# A minibinder against a cucurbit SKP1-like protein

The starting design, a 90-residue minibinder, laid its strands across the helices of a SKP1-like protein from the Cucurbitaceae. Strands 1 and 2 met a hydrophobic surface including the target's Phe90, Met94, Ile116, Phe134 and Phe150. Strands 3 and 5 lay near target Phe105 and Cys109, and the binder's helix rested against target Trp148.

Target sequence: MRIVNLRSSENEIFKVSEEVAKQSVVVRIFLEEDDSNNDEITIPLPNISGRLLGMVIEWIVMHVEEKLAEEALHAWKTKFLEDLDLDLLFELIMAANYLEVTDLFHATCQCVADKISGKSPEEIRKIFNITNDFTPEEEAEIRRQNAWVFEPSGSGSGSTSGSK

Starting binder: QLLEPESDAIIRLKAGGRRAELLFRSYRATVEDREEARELGEEAREELEEAAESRGVRASVTLPIERDEDGLYEVTVDLIALVDEDEDEQ

The two are predicted to dock like this:
Amino acid sequence: MRIVNLRSSENEIFKVSEEVAKQSVVVRIFLEEDDSNNDEITIPLPNISGRLLGMVIEWIVMHVEEKLAEEALHAWKTKFLEDLDLDLLFELIMAANYLEVTDLFHATCQCVADKISGKSPEEIRKIFNITNDFTPEEEAEIRRQNAWVFEPSGSGSGSTSGSK
Amino acid sequence: QLLEPESDAIIRLKAGGRRAELLFRSYRATVEDREEARELGEEAREELEEAAESRGVRASVTLPIERDEDGLYEVTVDLIALVDEDEDEQ
């Protein structure tokens, strides 16, 4: 059994089992590349705050080390996400993506989708209290670069050469 | 029945001086049979997940199915994709 010390951007140490640590693909790759025979290893995570790292670890531990019944686990997940303010929810999405904790990424995205599905753009802005700092040109460029999301597939030239 | 586009949005995220966008797109169909609703949704999920993967984009698709007052089944396909504006930094 190997002990893994995850070190936040503020140098705070979170001591976890290897089984917990491996749920992050980023951390798993680091562990697989390490040839030491040490019973304890420290992995720096310079892009993750201690607050966010602690939340990611709590999520992982609840799945890996706690043997909750399926209903109890779902209730815990719902409360864990429901209690987040929107700024923290967004930070957690970015942390889950950076660490590649796949189930947390999907769960946080589902939380966002649940809040906005079926609503108008104006309603969505009110819910998230988002200051729109996009110029019309910036928004159009994002939509163009991501046409696979915003335009119907199938027909159309699909030119990527852009006449700008 | 073919899924029809319903709504979309772009949400700018700012965290610790980093910026990203969530891209939201929703599709909906109403059908008489629950298995048909499930099959339509799963086919759309597979197509969207393949599109995201081929582009190196992290995405999530959820497939709520609801039964309406007339006993029809409404399948919604909600796509969330994350694009990071800070990818170009060294």
């Amino acid at each position: 059994m190997r002990i893994v010390n995850l070190r936040s951007s503020e140098n705070e140490i979170f001591k976890v089992s290897e089984e917990v640590a491996k749920q992050s693909v980023v951390v798993r790759i680091f562990l697989e590349e390490d040839d030491s025979n040490n019973d304890e290893i420290t992995i720096p995570l310079p892009n993750i705050s201690g607050r966010l790292l602690g939340m990611v670890i709590e999520w992982i531990v609840m799945h890996v080390e706690e043997k909750l019944a399926e209903e109890a686990l779902h209730a815990w997940k719902t409360k864990f996400l429901e209690d987040l303010d929107l700024d923290l929810l967004f930070e957690l999405i970015m942390a889950a993506n950076y660490l590649e904790v796949t189930d947390l990424f999907h769960a946080t995205c589902q939380c966002v989708a649940d809040k906005i599905s079926g609503k108008s753009p104006e309603e969505i802005r009110k819910i998230f209290n988002i200051t729109n700092d996009f110029t019309p040109e910036e928004e159009a460029e994002i939509r163009r670069q991501n046409a696979w999301v915003f335009e119907p597939s199938g027909s159309g030239s699909g030119s990527t050469s852009g006449s700008k | 029945q073919l899924l029809e586009p319903e709504s979309d949005a772009i949400i700018r995220l700012k965290a610790g001086g980093r910026r990203a966008e969530l891209l939201f797109r929703s599709y909906r169909a109403t059908v008489e049979d629950r298995e048909e609703a499930r099959e339509l949704g799963e086919e759309a999920r597979e197509e969207l997940e393949e599109a995201a993967e081929s582009r190196g984009v992290r995405a999530s698709v959820t497939l709520p199915i609801e039964r309406d007052e007339d006993g029809l089944y409404e399948v919604t396909v909600d796509l969330i994709a994350l694009v990071d504006e800070d990818e170009d930094e060294q």

All structures and binding changes described here were computed, not observed in experiments.

## Strands 2 and 5

The first design combined F24H, R25M and L82E. Binder Phe24 had touched target Ile116, Arg25 had hydrogen-bonded to the target backbone at Val149 and Phe150, and Leu82 had lain against target Asn97 and Phe105. This binder was predicted to engage the target far less tightly than the starting design. His24 and Met25 still made contact, but the arginine's hydrogen bonds were gone and Glu82 lost target Phe105, plausibly because a carboxylate suits an aromatic face poorly.

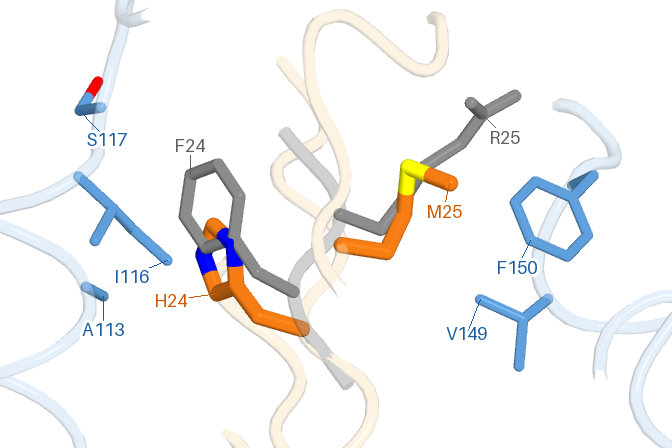
R25M and F24H near target Ile116, Val149 and Phe150, with old side chains gray, new ones orange and target residues blue. Each close-up shows one of several predicted models, with close polar atoms joined by dashes; the text follows the consensus of the predictions, so the two can differ.

Next came I11Q, R25D, I80P and L82F. Besides Arg25 and Leu82, these replaced binder Ile11, against target Phe90 and Phe128, and Ile80, against target Cys109. The set was predicted to be severely detrimental to binding. No reliable pose emerged, so contacts offer no explanation, though proline generally disrupts a strand.

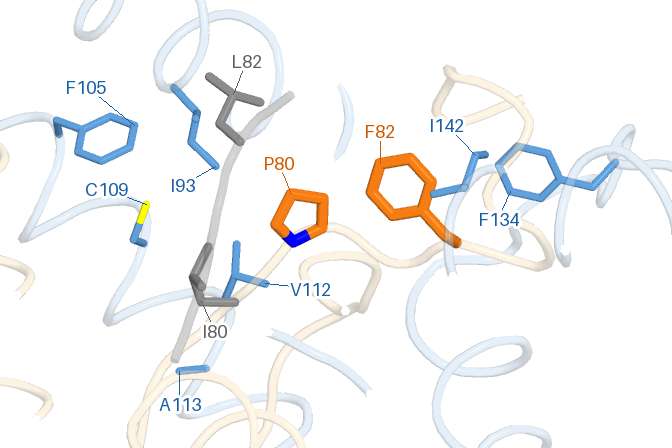
I80P and L82F, overlaid on the earlier pose, near target Phe105, Cys109 and Val112.

## The sheet's periphery

R18M, A59S and T62S followed. Binder Arg18 had only grazed target Asn47 and Met94, Ala59 had brushed target Phe105 and His106, and Thr62 had touched target Gln110. The variant's predicted binding outperformed the start, making it the current lead. Met18 settled among target Asn47, Ile48, Met94 and Tyr98, while both serines made little contact. Filling that largely nonpolar patch probably helped, although Met18 was never tested alone.

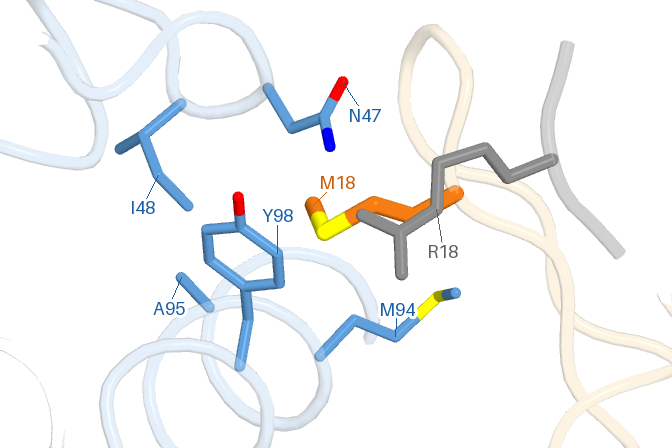
R18M beside target Asn47, Ile48, Met94 and Tyr98.

The next design added E6Y, A9Y, A15S and S60H. Binder Glu6 and Ala9 had scarcely reached the target, Ala15 had touched target Glu91 and Met94, and Ser60 had met target His106 and Cys109. With these, the binder appeared in the model to bind more tightly, and it became the current lead. Tyr6 reached target Gly118, and Tyr9 covered target Ile124, Arg125 and Phe128. Ser15 hydrogen-bonded to target Glu91, and His60 to target His106 and Gln110. Greater coverage and new polar contacts may both have contributed.

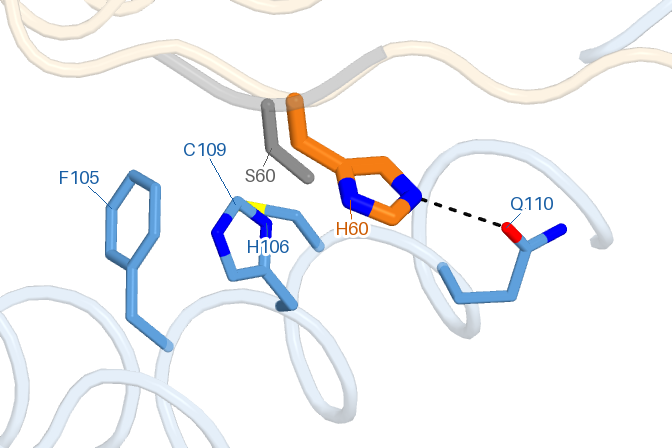
S60H beside target His106, Cys109 and Gln110.

## The central strands

G17H, L22M, F24K and R28L all lay in or beside strand 2. Binder Leu22 had touched target Phe90, and Phe24 target Ile116 and Ile124, whereas Gly17 and Arg28 were marginal. The modelled grip loosened sharply. The pose shifted and Lys24 lost target Ile124; a charge beside those isoleucines was a plausible cost.

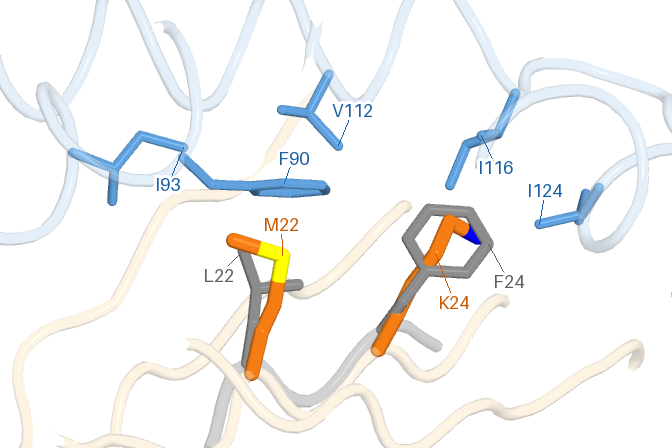
F24K and L22M near target Phe90, Ile116 and Ile124.

I10L, L13I, L82G and D84G came next. Binder Ile10 had nestled against target Phe134, Ile142, Arg143 and Phe150, and Leu13 against target Phe90 and Met94. Leu82 and Asp84 had both met target Asn97. Grafting these onto the current lead greatly weakened its predicted grip. Leu10 traded some neighbors and Ile13 kept its own, but neither glycine held contact. Glycines probably both stripped this surface and loosened strand 5.

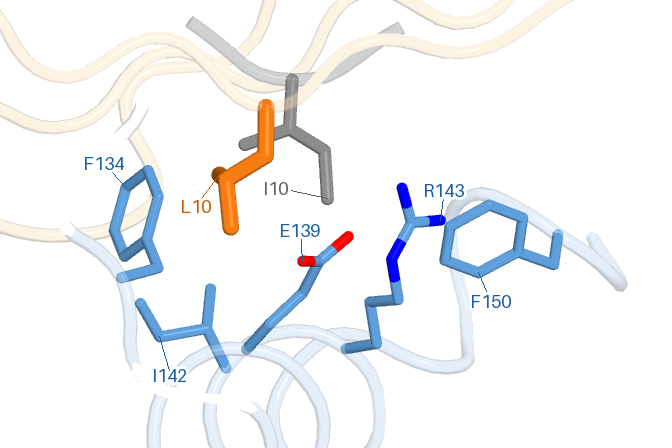
I10L among target Phe134, Glu139, Ile142 and Phe150.

Another design carried L23V, F24H and R55L. Binder Leu23 had touched target Asn146, Val149 and Phe150, Phe24 the two target isoleucines, and Arg55 target Trp148. It was expected to engage the target less tightly than the current lead. Leu55 kept the tryptophan, but Val23 lost target Asn146 and His24 lost target Ile124, suggesting thinner packing along strand 2.

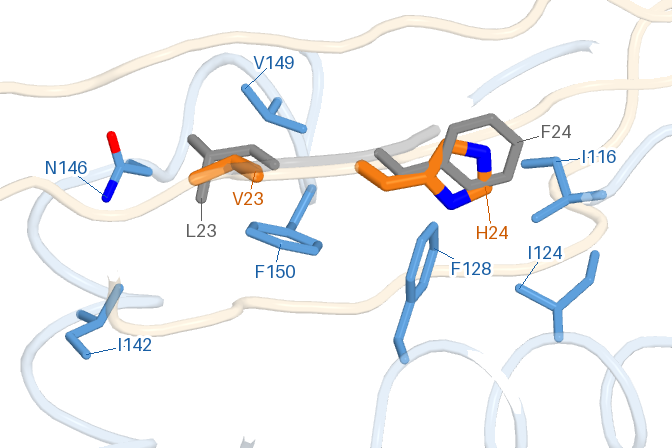
L23V and F24H near target Ile116, Ile124, Asn146 and Val149.

L22F, F24Y, H60F and L79F placed aromatics where the binder had touched target Phe90, Ile116/Ile124, His106/Cys109/Gln110 and Trp148/Val149, respectively. They were predicted to be roughly neutral for binding, and the current lead stood. Each retained its packing partners, and Phe22 added target Val112. Phe60 gave up histidine's hydrogen bonds, hinting that coverage mattered more there.

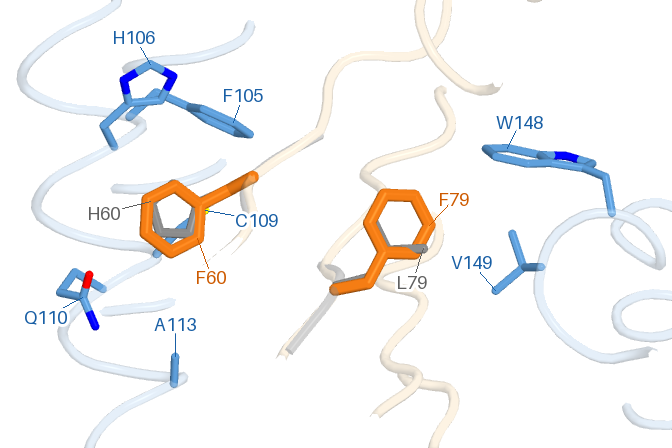
H60F and L79F near target His106, Gln110, Trp148 and Val149.

## The helix and neighboring strands

I10V, A51G, R55K and D84N shortened or altered binder Ile10 beside target Phe134, Ala51 and Arg55 on target Trp148, and Asp84, hydrogen-bonded to target Asn97. The variant's computed binding paralleled the current lead's, and it was set aside. Val10 and Lys55 preserved their contacts, while those of Gly51 and Asn84 faded and were apparently dispensable here.

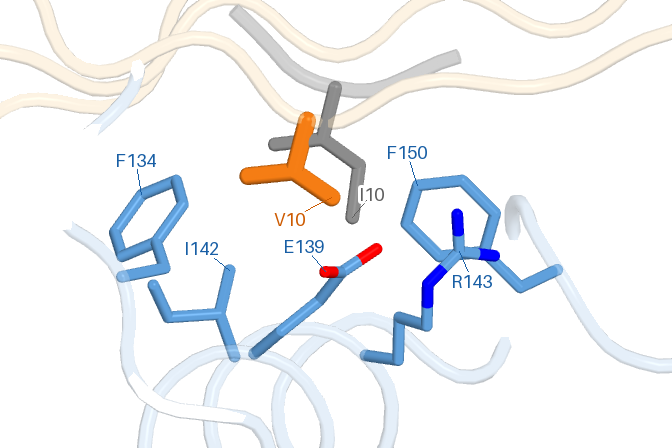
I10V among target Phe134, Ile142, Arg143 and Phe150.

Y27Q, R58L, H60N and S62M were tried together. Binder Tyr27 had grazed target Val149, Arg58 had bonded to target Asn97 and Glu100, and His60 and Ser62 had shared target Gln110. With these, the modelled binder appeared to bind far less tightly. Gln27 and Met62 found new partners, but Leu58 forfeited the hydrogen bond and salt bridge, and Asn60 left target His106 and Cys109. Those losses probably outweighed the gains.

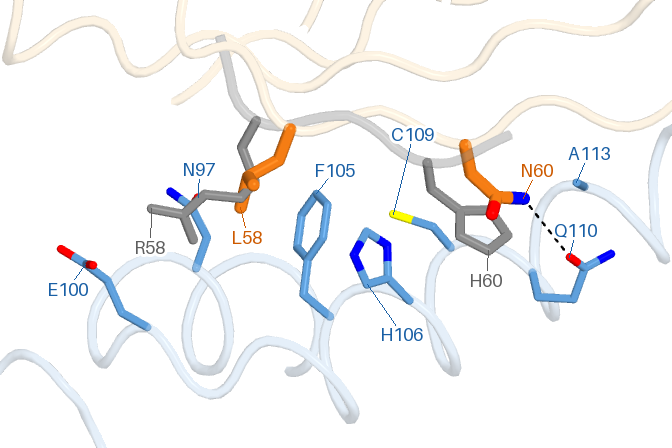
H60N and R58L near target Asn97, Glu100, His106 and Gln110.

F24V, A51R and D84M replaced binder residues touching target Ile116/Ile124, Trp148 and Asn97, respectively. The predicted grip neither tightened nor loosened appreciably, so the current lead remained. Val24 made little contact, but Arg51 hydrogen-bonded to the target backbone at Trp148 and Pro152, and Met84 reached target Met94, possibly compensating.

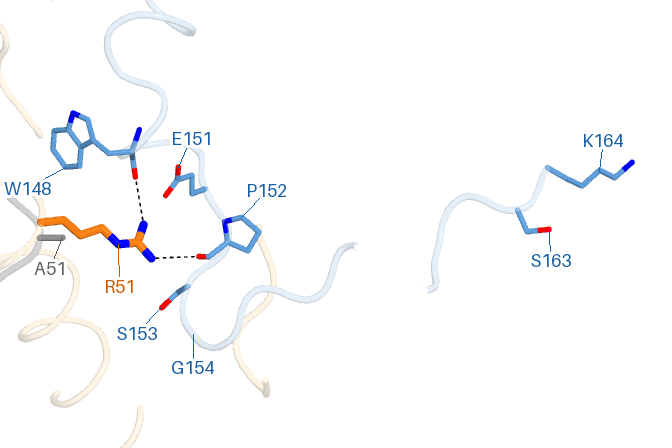
A51R beside target Trp148, Glu151 and Pro152.

L22I, A52N and H60S altered binder Leu22 on target Phe90, Ala52 on target Trp148, and His60 across target His106, Cys109 and Gln110. Grafting them onto the current lead loosened its computed grip substantially. Ile22 kept its partner, Asn52 moved to target Val149, and Ser60 lost target Gln110. Reduced coverage at position 60 again offered a plausible, partial explanation.

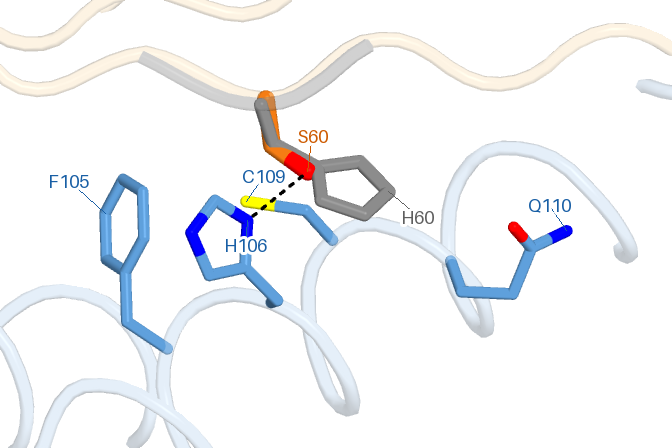
H60S beside target His106, Cys109 and Gln110.

## Along strand 1

D8Q came with F24L and A52V. Binder Asp8 had formed a salt bridge with target Arg143, Phe24 had touched target Ile116 and Ile124, and Ala52 target Trp148. This binder was predicted to engage less tightly than the current lead. Val52 stayed on the tryptophan, Leu24 moved to target Phe128, and Gln8 made only a hydrogen bond to the arginine. Losing the charge pair may have hurt.

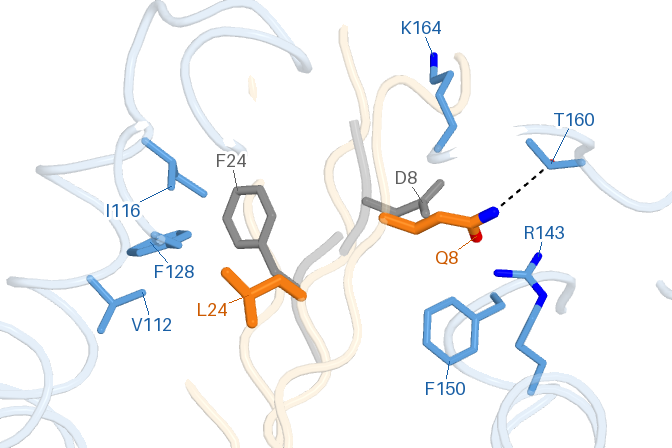
D8Q and F24L near target Ile116, Phe128 and Arg143.

Y9A, I10L and G17N changed binder Tyr9 on target Ile124, Arg125 and Phe128, Ile10 beside target Phe134, and Gly17 near target Asn47. The combination was predicted to be about neutral and was not retained. Ala9 shed most of its packing, so the tyrosine seemed inessential. Leu10 kept target Phe134 and Ile142, and its tolerance here cast suspicion on the glycines that had accompanied it earlier.

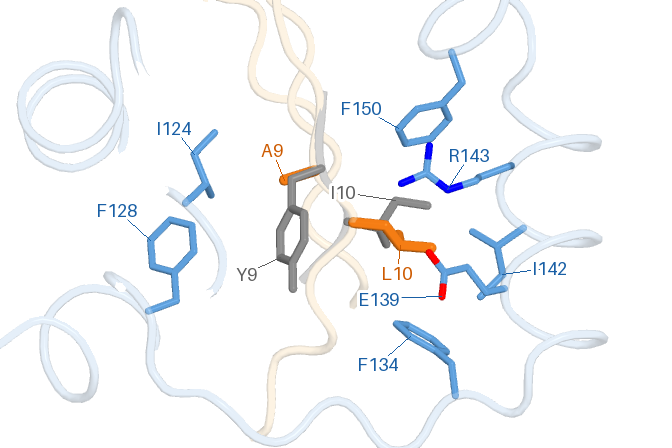
I10L and Y9A near target Ile124, Phe128, Phe134 and Ile142.

I11F, L13R and L79Y replaced binder Ile11 on target Phe90 and Phe128, Leu13 on target Phe90 and Met94, and Leu79 on target Trp148 and Val149. The variant's modelled binding roughly matched the current lead's. Phe11 spread to target Ile116, Ile124 and Ile130, Arg13 paired with target Asp87, and Tyr79 kept its partners. The loss of binder Lys14's salt bridge to target Asp133 may have offset these gains.

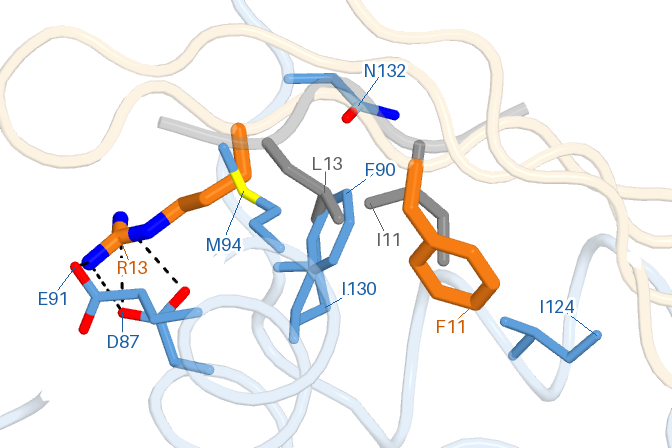
I11F and L13R near target Asp87, Phe90, Met94 and Ile130.

## What the target favors

The best design overall carried E6Y, A9Y, A15S, R18M, A59S, S60H and T62S, and its interface was predicted with confidence.

Final binder: QLLEPYSDYIIRLKSGGMRAELLFRSYRATVEDREEARELGEEAREELEEAAESRGVRSHVSLPIERDEDGLYEVTVDLIALVDEDEDEQ

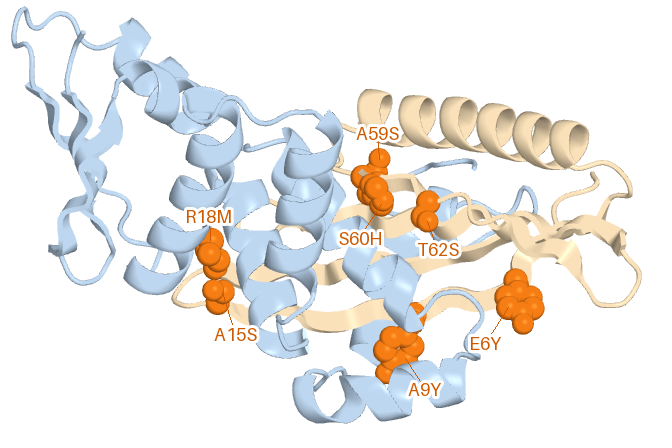
The final complex, with target pale blue, binder pale orange and side chains differing from the start as orange spheres.

Since replacements always came in groups, individual preferences remain inferences. The predictions favor a hydrophobic sheet face: an aliphatic residue at binder position 10, nonpolar side chains at 11, 22, 23 and 79, methionine at 18 and leucine at 82. Position 60 seems to suit a ring, histidine or phenylalanine, spanning target His106 to Gln110. Phenylalanine or tyrosine covers the target's isoleucines best from position 24, although valine was tolerated in one combination.

Around this core, the predictions favor keeping binder Asp8 opposite target Arg143, Arg58 opposite target Glu100, Arg25 against the target backbone and Ala52 beside target Trp148. They argue against histidine or lysine at 24, small polar residues at 60, and glycine or proline in strand 5.